The nanobody covered a largely helical surface of a hydrolase from Bacillota, where residues from the two ends of the target sequence came together and hydrophobic side chains lay among charged ones. All structures and effects described here came from comparing computed models of the interface, and none was measured.

Target sequence: MYSDYYLSDEHAVLRLAKEWREHKKIIIALDFDNTVYDFHHEGHTYADIFELLRACKEYGCYIVLFAARGDNENEFMTNYLKEHGIEIDGINENLPVVPFQTRKIYYNILLDDRAGLLSAYCTLKEALRIVSKDS

Starting nanobody: QVQLVESGGGLVQAGGSLRLSCTASGYGFRRMILAWYRQAPGKERELVAAISNLGLTLYADSVKGRFTISRDNTKNTVSLQMDSLKPEDTAVYYCNALYVRLRLGISKEFWGQGTQVTVSS

The two are predicted to dock like this:
């Protein structure tokens, strides 16, 4: 067990759930390549991520796409996600609900294959379970 | 295996106080989110309060300021101090524990058998 306050799975889950209840919606930053899109065309699926994101949208969330692609690919990425039932609220910028301007975008949780995706997925899933009245 | 045993329920007058306690047997207590849920007759079970292993708390709006959740990791107990009780607090109160190991994809939920709290007007 780590001594640093934020190095705790249990704390991360409950903190996200608390923020969700207090603000009614959370902001999910979502990477594109190898998180929801088979960038290397190797036949990988992303069904578990899509199912979770659809459930989060049904309960109430914002999704900001946080991807290292040029703006000319925004329409492609938006349409791809829409085909999988995922409506995004912005791309690579702070959403209008964020009351300040910064270069780093504000979010409550990040889903990114380079940022411990399994742990983030499970954190989001368990937080959703807590905030919804259906366990 | 984890088993949760609640105690401290009973009958109390409106405005009064009760303290619920829940003792966990087994291991992994320090890796648990601990919570109290309640269920009134004819209603859905609802979250009352939760506490992380590091002391972060979450309360239902209906109990905030009146109820205090706490945990003792040396005794493997979670408690709910209920002050300024109202008739609408009448319910069966359930201890809940959520064991998580997120890098392993492990999440396990445990429930106590419940303890009755009745608040008379």
């Amino acid at each position: 067990m780590y001594s640093d306050y934020y190095l705790s799975d249990e704390h991360a889950v409950l903190r996200l759930a608390k923020e969700w209840r207090e603000h009614k919606k959370i902001i999910i930053a979502l990477d594109f390549d190898n998180t929801v899109y088979d960038f290397h065309h190797e036949g990988h699926t992303y069904a578990d991520i899509f199912e979770l994101l659809r459930a989060c949208k049904e309960y109430g969330c914002y999704i900001v796409l946080f991807a290292a692609r040029g703006d000319n690919e925004n329409e492609f990425m938006t349409n791809y996600l829409k085909e999988h039932g995922i409506e995004i609220d912005g791309i690579n910028e702070n959403l209008p609900v964020v009351p300040f301007q910064t270069r780093k975008i504000y979010y409550n949780i990040l889903l990114d294959d380079r940022a411990g995706l399994l742990s983030a997925y499970c954190t989001l899933k368990e937080a959703l379970r807590i905030v919804s009245k259906d366990s | 295996q984890v088993q949760l045993v609640e105690s401290g329920g009973g009958l109390v007058q409106a405005g009064g106080s009760l303290r619920l306690s829940c003792t966990a047997s087994g291991y992994g207590f320090r890796r648990m989110i601990l919570a109290w849920y309640r269920q009134a007759p004819g209603k859905e079970r609802e979250l009352v309060a939760a506490i992380s292993n590091l002391g972060l708390t979450l309360y239902a709006d209906s109990v905030k300021g009146r109820f205090t959740i706490s945990r003792d990791n040396t005794k493997n107990t979670v408690s709910l101090q209920m002050d300024s009780l109202k008739p609408e607090d009448t319910a069966v109160y359930y201890c809940n524990a959520l064991y998580v190991r997120l890098r392993l994809g492990i999440s396990k939920e445990f429930w106590g058998q419940g303890t009755q709290v009745t608040v008379s007007s």

Numbering is sequential along each chain and follows no antibody scheme. In the starting complex, the binder's I33 in CDR1 lay against target E10, V13 and L14, while A50, S52, L56 and L58 of CDR2 gathered around that same L14. From CDR3, L102 spanned target D9, S119, C122 and T123, S107 hydrogen-bonded to target E126, and E109 formed a salt bridge with target R129. Each mutant was built from, and compared with, the best design so far, termed the reference.

The N53G/R103S mutant was expected to be a stronger binder than the starting design. In CDR2, glycine gave up the asparagine's hydrogen bond to target S8, although neighbouring S52 gained contact with target E10. In CDR3, an arginine that had only grazed the surface gave way to a serine with a backbone hydrogen bond to target S119, and binder L102 reached target V13. Smaller side chains may have let both loops settle closer. This mutant became the reference.

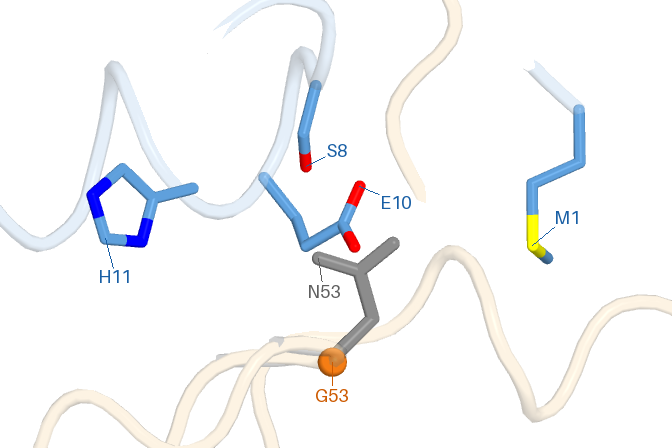
N53G near target M1, S8, E10 and H11, with the old side chain in gray, the new residue in orange and target residues in blue. Each close-up shows one of several predicted models, with close polar atoms joined by dashes; the description keeps to bonds found in a majority of the models.

Combining L56H, L102N and G105W was expected to reduce affinity sharply. Binder L56 had rested on target H11, L14, R15 and K18, L102 had bridged the two target segments, and G105 had skimmed target L118 and C122. The mutant could not be placed reliably, so the loss of hydrophobic packing and crowding by tryptophan were only possible explanations. The substitutions were discarded.

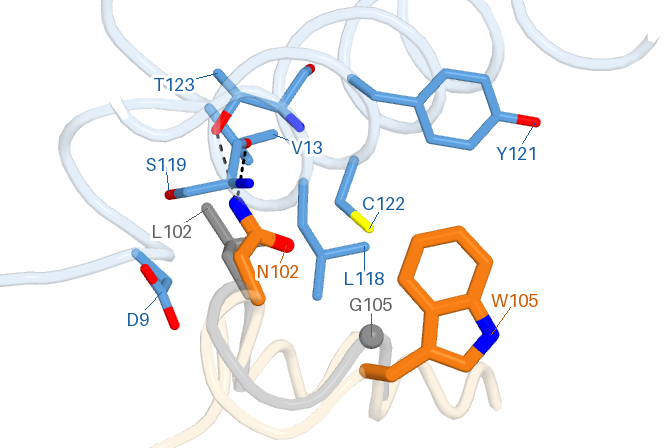
L102N and G105W with target D9, V13, L118, S119, Y121, C122 and T123.

The CDR2 pair S52A/L54D outperformed the reference in silico. Alanine preserved the serine's contacts with target E10 and L14. Where L54 had lain against target Y5 and S8, aspartate contacted Y5 and hydrogen-bonded to H11, whose imidazole is a natural partner for a carboxylate. Farther away, binder Y37 and E109 engaged target K133, although binder E46 approached the like-charged target D134. The new polar bonds plausibly outweighed that repulsion, and both substitutions were carried forward.

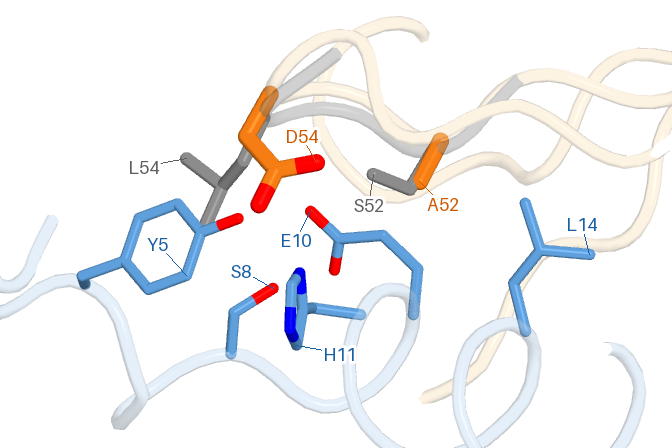
L54D and S52A beside target Y5, S8, E10, H11 and L14.

With I51A and N96L, the nanobody was expected to be a weaker binder. Position 51 remained marginal to target L14, position 96 lost its faint contact with target K133, and binder A52 came away from L14. Since neither substituted residue had contributed much directly, an effect on loop support seemed possible. Neither change was kept.

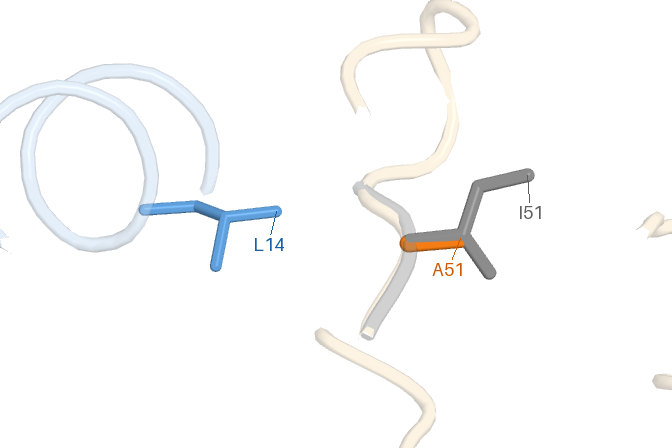
I51A next to target L14.

I33V together with A52T underperformed in silico. Valine, shorter by one carbon, kept target E10 and L14 but no longer reached V13, while threonine touched the same residues as alanine. The lost hydrophobic contact offered the simplest explanation, though a cost from the branched threonine could not be excluded. The reference stood.

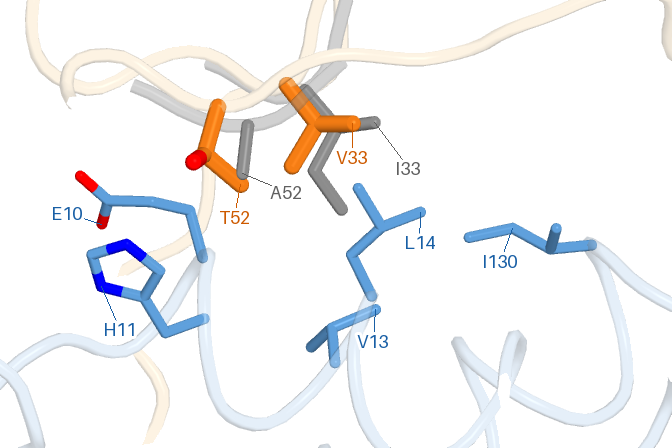
I33V and A52T among target E10, H11, V13, L14 and I130.

The L56G/S107H/E109Q mutant was expected to be a far weaker binder, and its position on the target was uncertain. Glycine removed the side chain that had covered target H11, L14 and R15, histidine replaced the serine bonded to target E126, and glutamine neutralised the partner of target R129 and K133. Any of these could have been responsible, and none was retained.

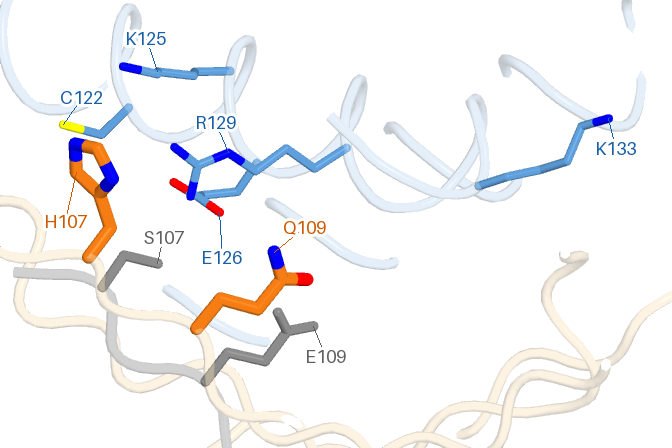
S107H and E109Q with target C122, K125, E126, R129 and K133.

Introducing I33R and S103N was expected to reduce affinity greatly. No dependable complex emerged, leaving the fate of the backbone bond between binder S103 and target S119 unknown. Arginine might in principle have paired with target E10, but its long, charged side chain was probably ill suited to the V13 and L14 surface that isoleucine had covered. The mutant was set aside.

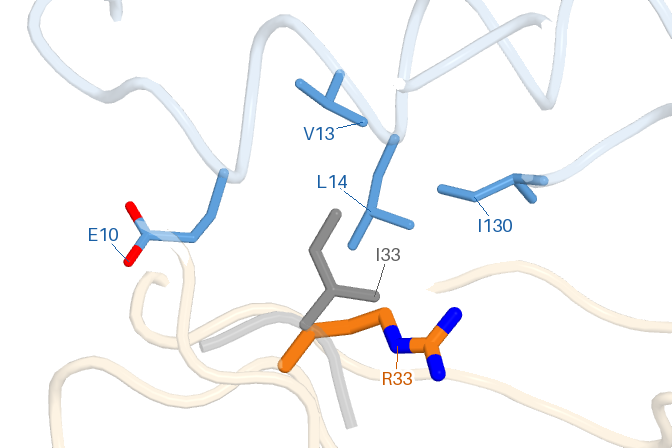
I33R with target E10, V13, L14 and I130.

R31P, T57I and L58Y jointly underperformed the reference in silico. Proline lost the arginine's contact with target M1, whereas I57 preserved the backbone hydrogen bond to target K18. Tyrosine added hydrogen bonds to target R21 and D134 but lacked the leucine's contact with A17, and binder A52 left target L14. The added bonds apparently did not repay the lost packing, and the reference was unchanged.

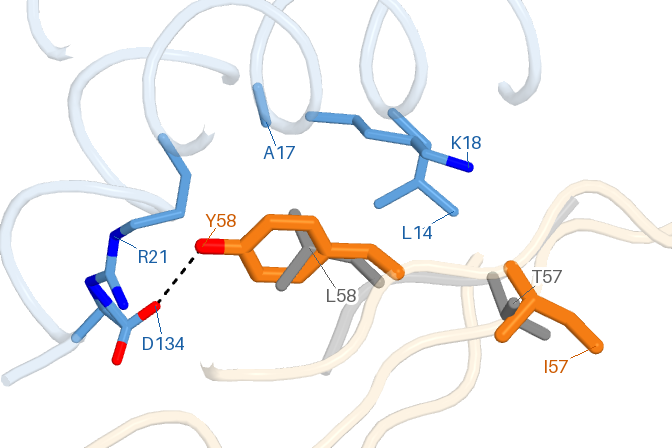
L58Y and T57I near target L14, A17, K18, R21 and D134.

The CDR3 substitutions L98H and L102F were expected to give a much weaker binder. L98 had only brushed target E126, R129 and I130, and histidine gained a hydrogen bond to E126. Phenylalanine kept the backbone bond to target D9 but exchanged contact with S119 for E126. Binder S103 also lost its bond to S119, and S107 its packing against E126, suggesting that the rings had displaced the loop. Both were rejected.

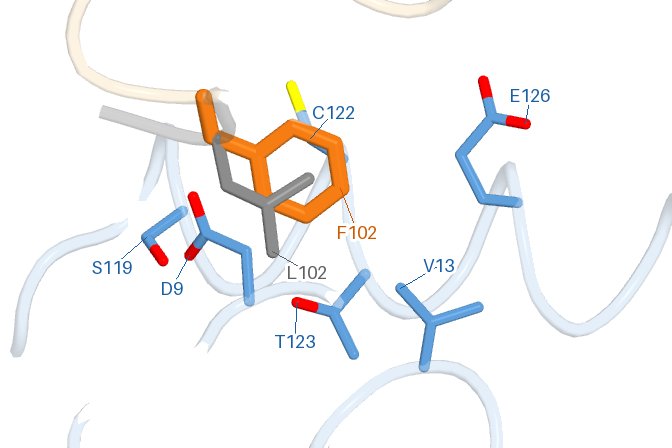
L102F among target D9, V13, S119, C122, T123 and E126.

For R31Y with L98D, a large reduction in affinity was expected. Tyrosine held target M1 only loosely. Aspartate formed a salt bridge with target R129 but also sat near the acidic E126, while binder L102 lost target V13 and S103 lost its bond to target S119. Repulsion at this mixed-charge site may have disturbed CDR3. The pair was not adopted.

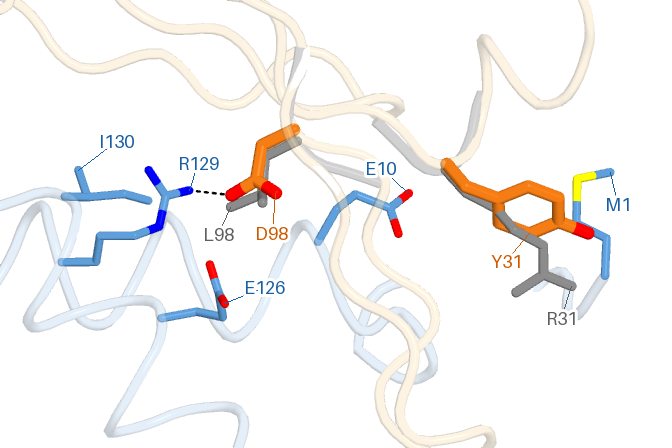
L98D and R31Y with target M1, E10, E126, R129 and I130.

R30Y combined with L98W underperformed severely in silico and was dropped. Binder R30 had been peripheral to target E10, as L98 had been to the helix bearing target E126. These light contacts did not explain the result, and the mutant yielded no trustworthy arrangement to examine.

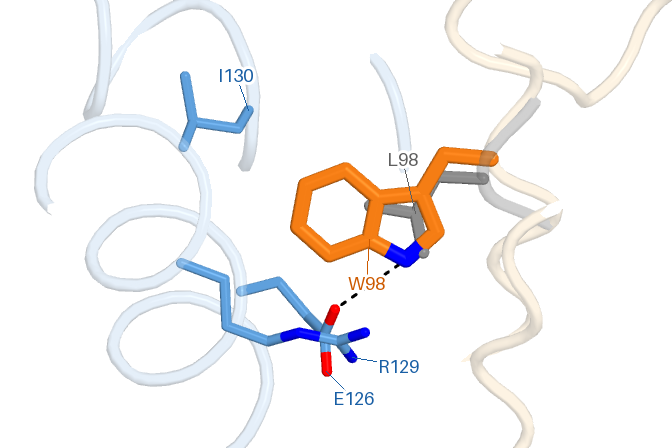
L98W with target E126, R129 and I130.

The D54Y/T57E/L98K mutant was expected to bind more weakly. Tyrosine gave up the aspartate's contacts with target Y5 and H11, including the hydrogen bond, while E57 kept the backbone bond to target K18. Salt bridges appeared from binder K98 to target E126 and from binder D61 to target K24, but that between binder E109 and target R129 disappeared. The new charge pairs seemingly failed to offset the losses, so the reference remained.

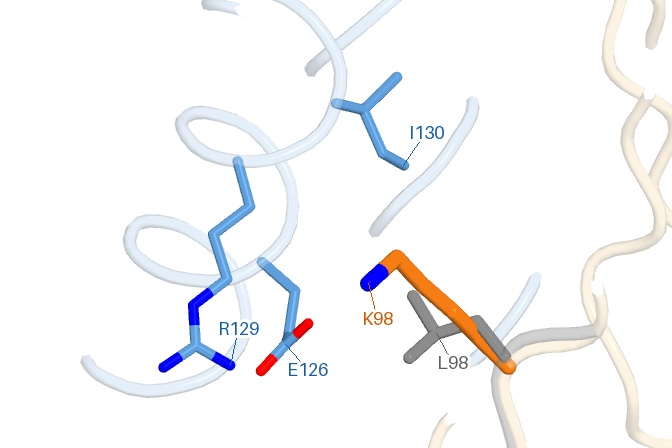
L98K beside target E126, R129 and I130.

Together, I51M, L56V and L98V were expected to reduce affinity substantially. Positions 51 and 98 stayed at the margin of the interface. V56 retained target H11 and L14 but touched Y5 instead of R15, and binder D54 lost both its contact with Y5 and its bond to H11. Even these conservative substitutions thus appeared to rearrange CDR2, and they were not carried forward.

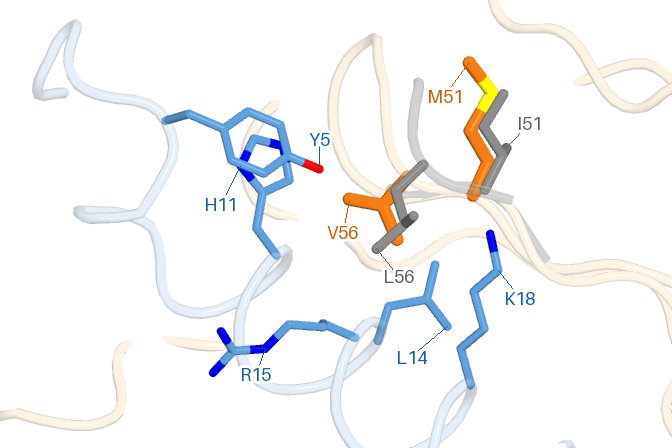
L56V and I51M near target Y5, H11, L14, R15 and K18.

The combination of R31I, A52D and D54L was expected to enhance affinity. Isoleucine maintained contact with target M1. D52 kept the alanine's contacts with target E10 and L14 and took over the hydrogen bond to H11, while the restored L54 lay against Y5 and H11. Binder L56 also regained target K18. Moving the carboxylate probably allowed CDR2 to offer the histidine both a polar partner and hydrophobic cover, although no substitution was tested alone. All three entered the reference.

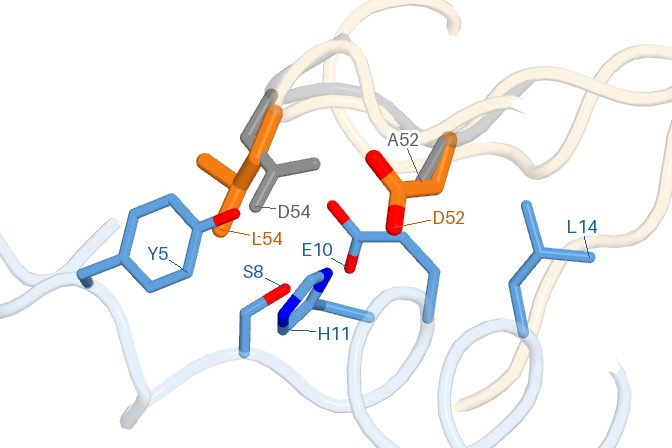
A52D and D54L beside target Y5, S8, E10, H11 and L14.

A nanobody carrying L98G and L104F was expected to be a far weaker binder. Both leucines had made only glancing contacts, L104 with target L118, and the mutant's placement was too uncertain to reveal a cause. Glycine may have made CDR3 too flexible. Neither substitution was kept.

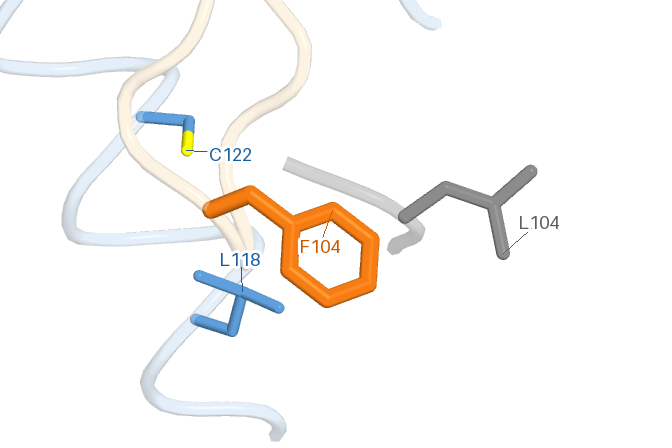
L104F near target L118 and C122, with the mutant laid onto the earlier design's pose.

T57D paired with L98W underperformed by a wide margin in silico. Aspartate added a salt bridge to the existing backbone bond with target K18, and tryptophan pressed against target V13, E126, R129 and I130, filling more space than leucine. However, binder A50, D52 and V100 lost their packing against target L14, E10 and D9, respectively. The bulky indole may have shifted the binder off that helix, and the mutant was discarded.

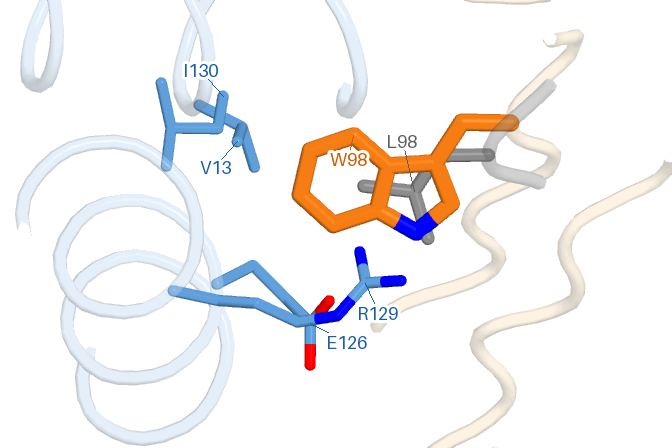
L98W against target V13, E126, R129 and I130.

The best design overall was the reference established by R31I/A52D/D54L. It differed from the start by R31I, S52D, N53G and R103S, had a confidently modelled interface, and was expected to be a much stronger binder than the starting nanobody.

Final nanobody: QVQLVESGGGLVQAGGSLRLSCTASGYGFRIMILAWYRQAPGKERELVAAIDGLGLTLYADSVKGRFTISRDNTKNTVSLQMDSLKPEDTAVYYCNALYVRLSLGISKEFWGQGTQVTVSS

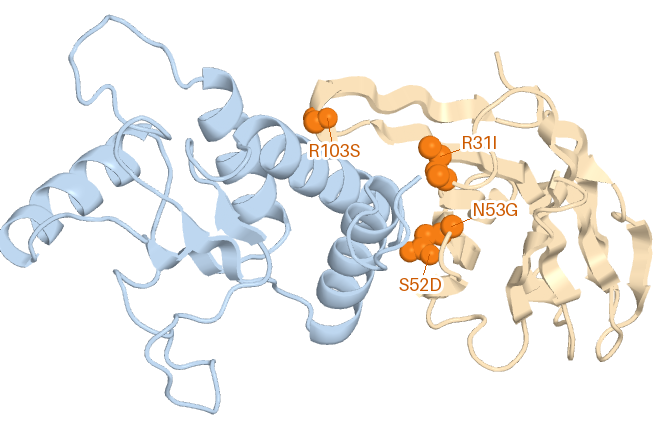
The final complex, with the target in pale blue, the binder in pale orange and side chains that differ from the start as orange spheres.

Overall, the predictions favored aliphatic cover around target V13 and L14, supplied by binder I33, A50, L56 and L58, with L102 linking that helix to target S119, C122 and T123. They favored a carboxylate for target H11, best placed at binder position 52 alongside G53 and L54, and a small residue at 103 with a backbone bond to target S119. Binder I31 against target M1, the T57 backbone bond to target K18, and the pairing of binder S107 and E109 with target E126 and R129 completed the interface. They disfavored mutants that shortened or charged I33, altered L56, or put polar or aromatic side chains at 102. Every mutant replacing binder L98 also fared worse despite its light contacts, although each carried other substitutions. Extra salt bridges and aromatic contacts were best avoided where they came at the expense of the established packing.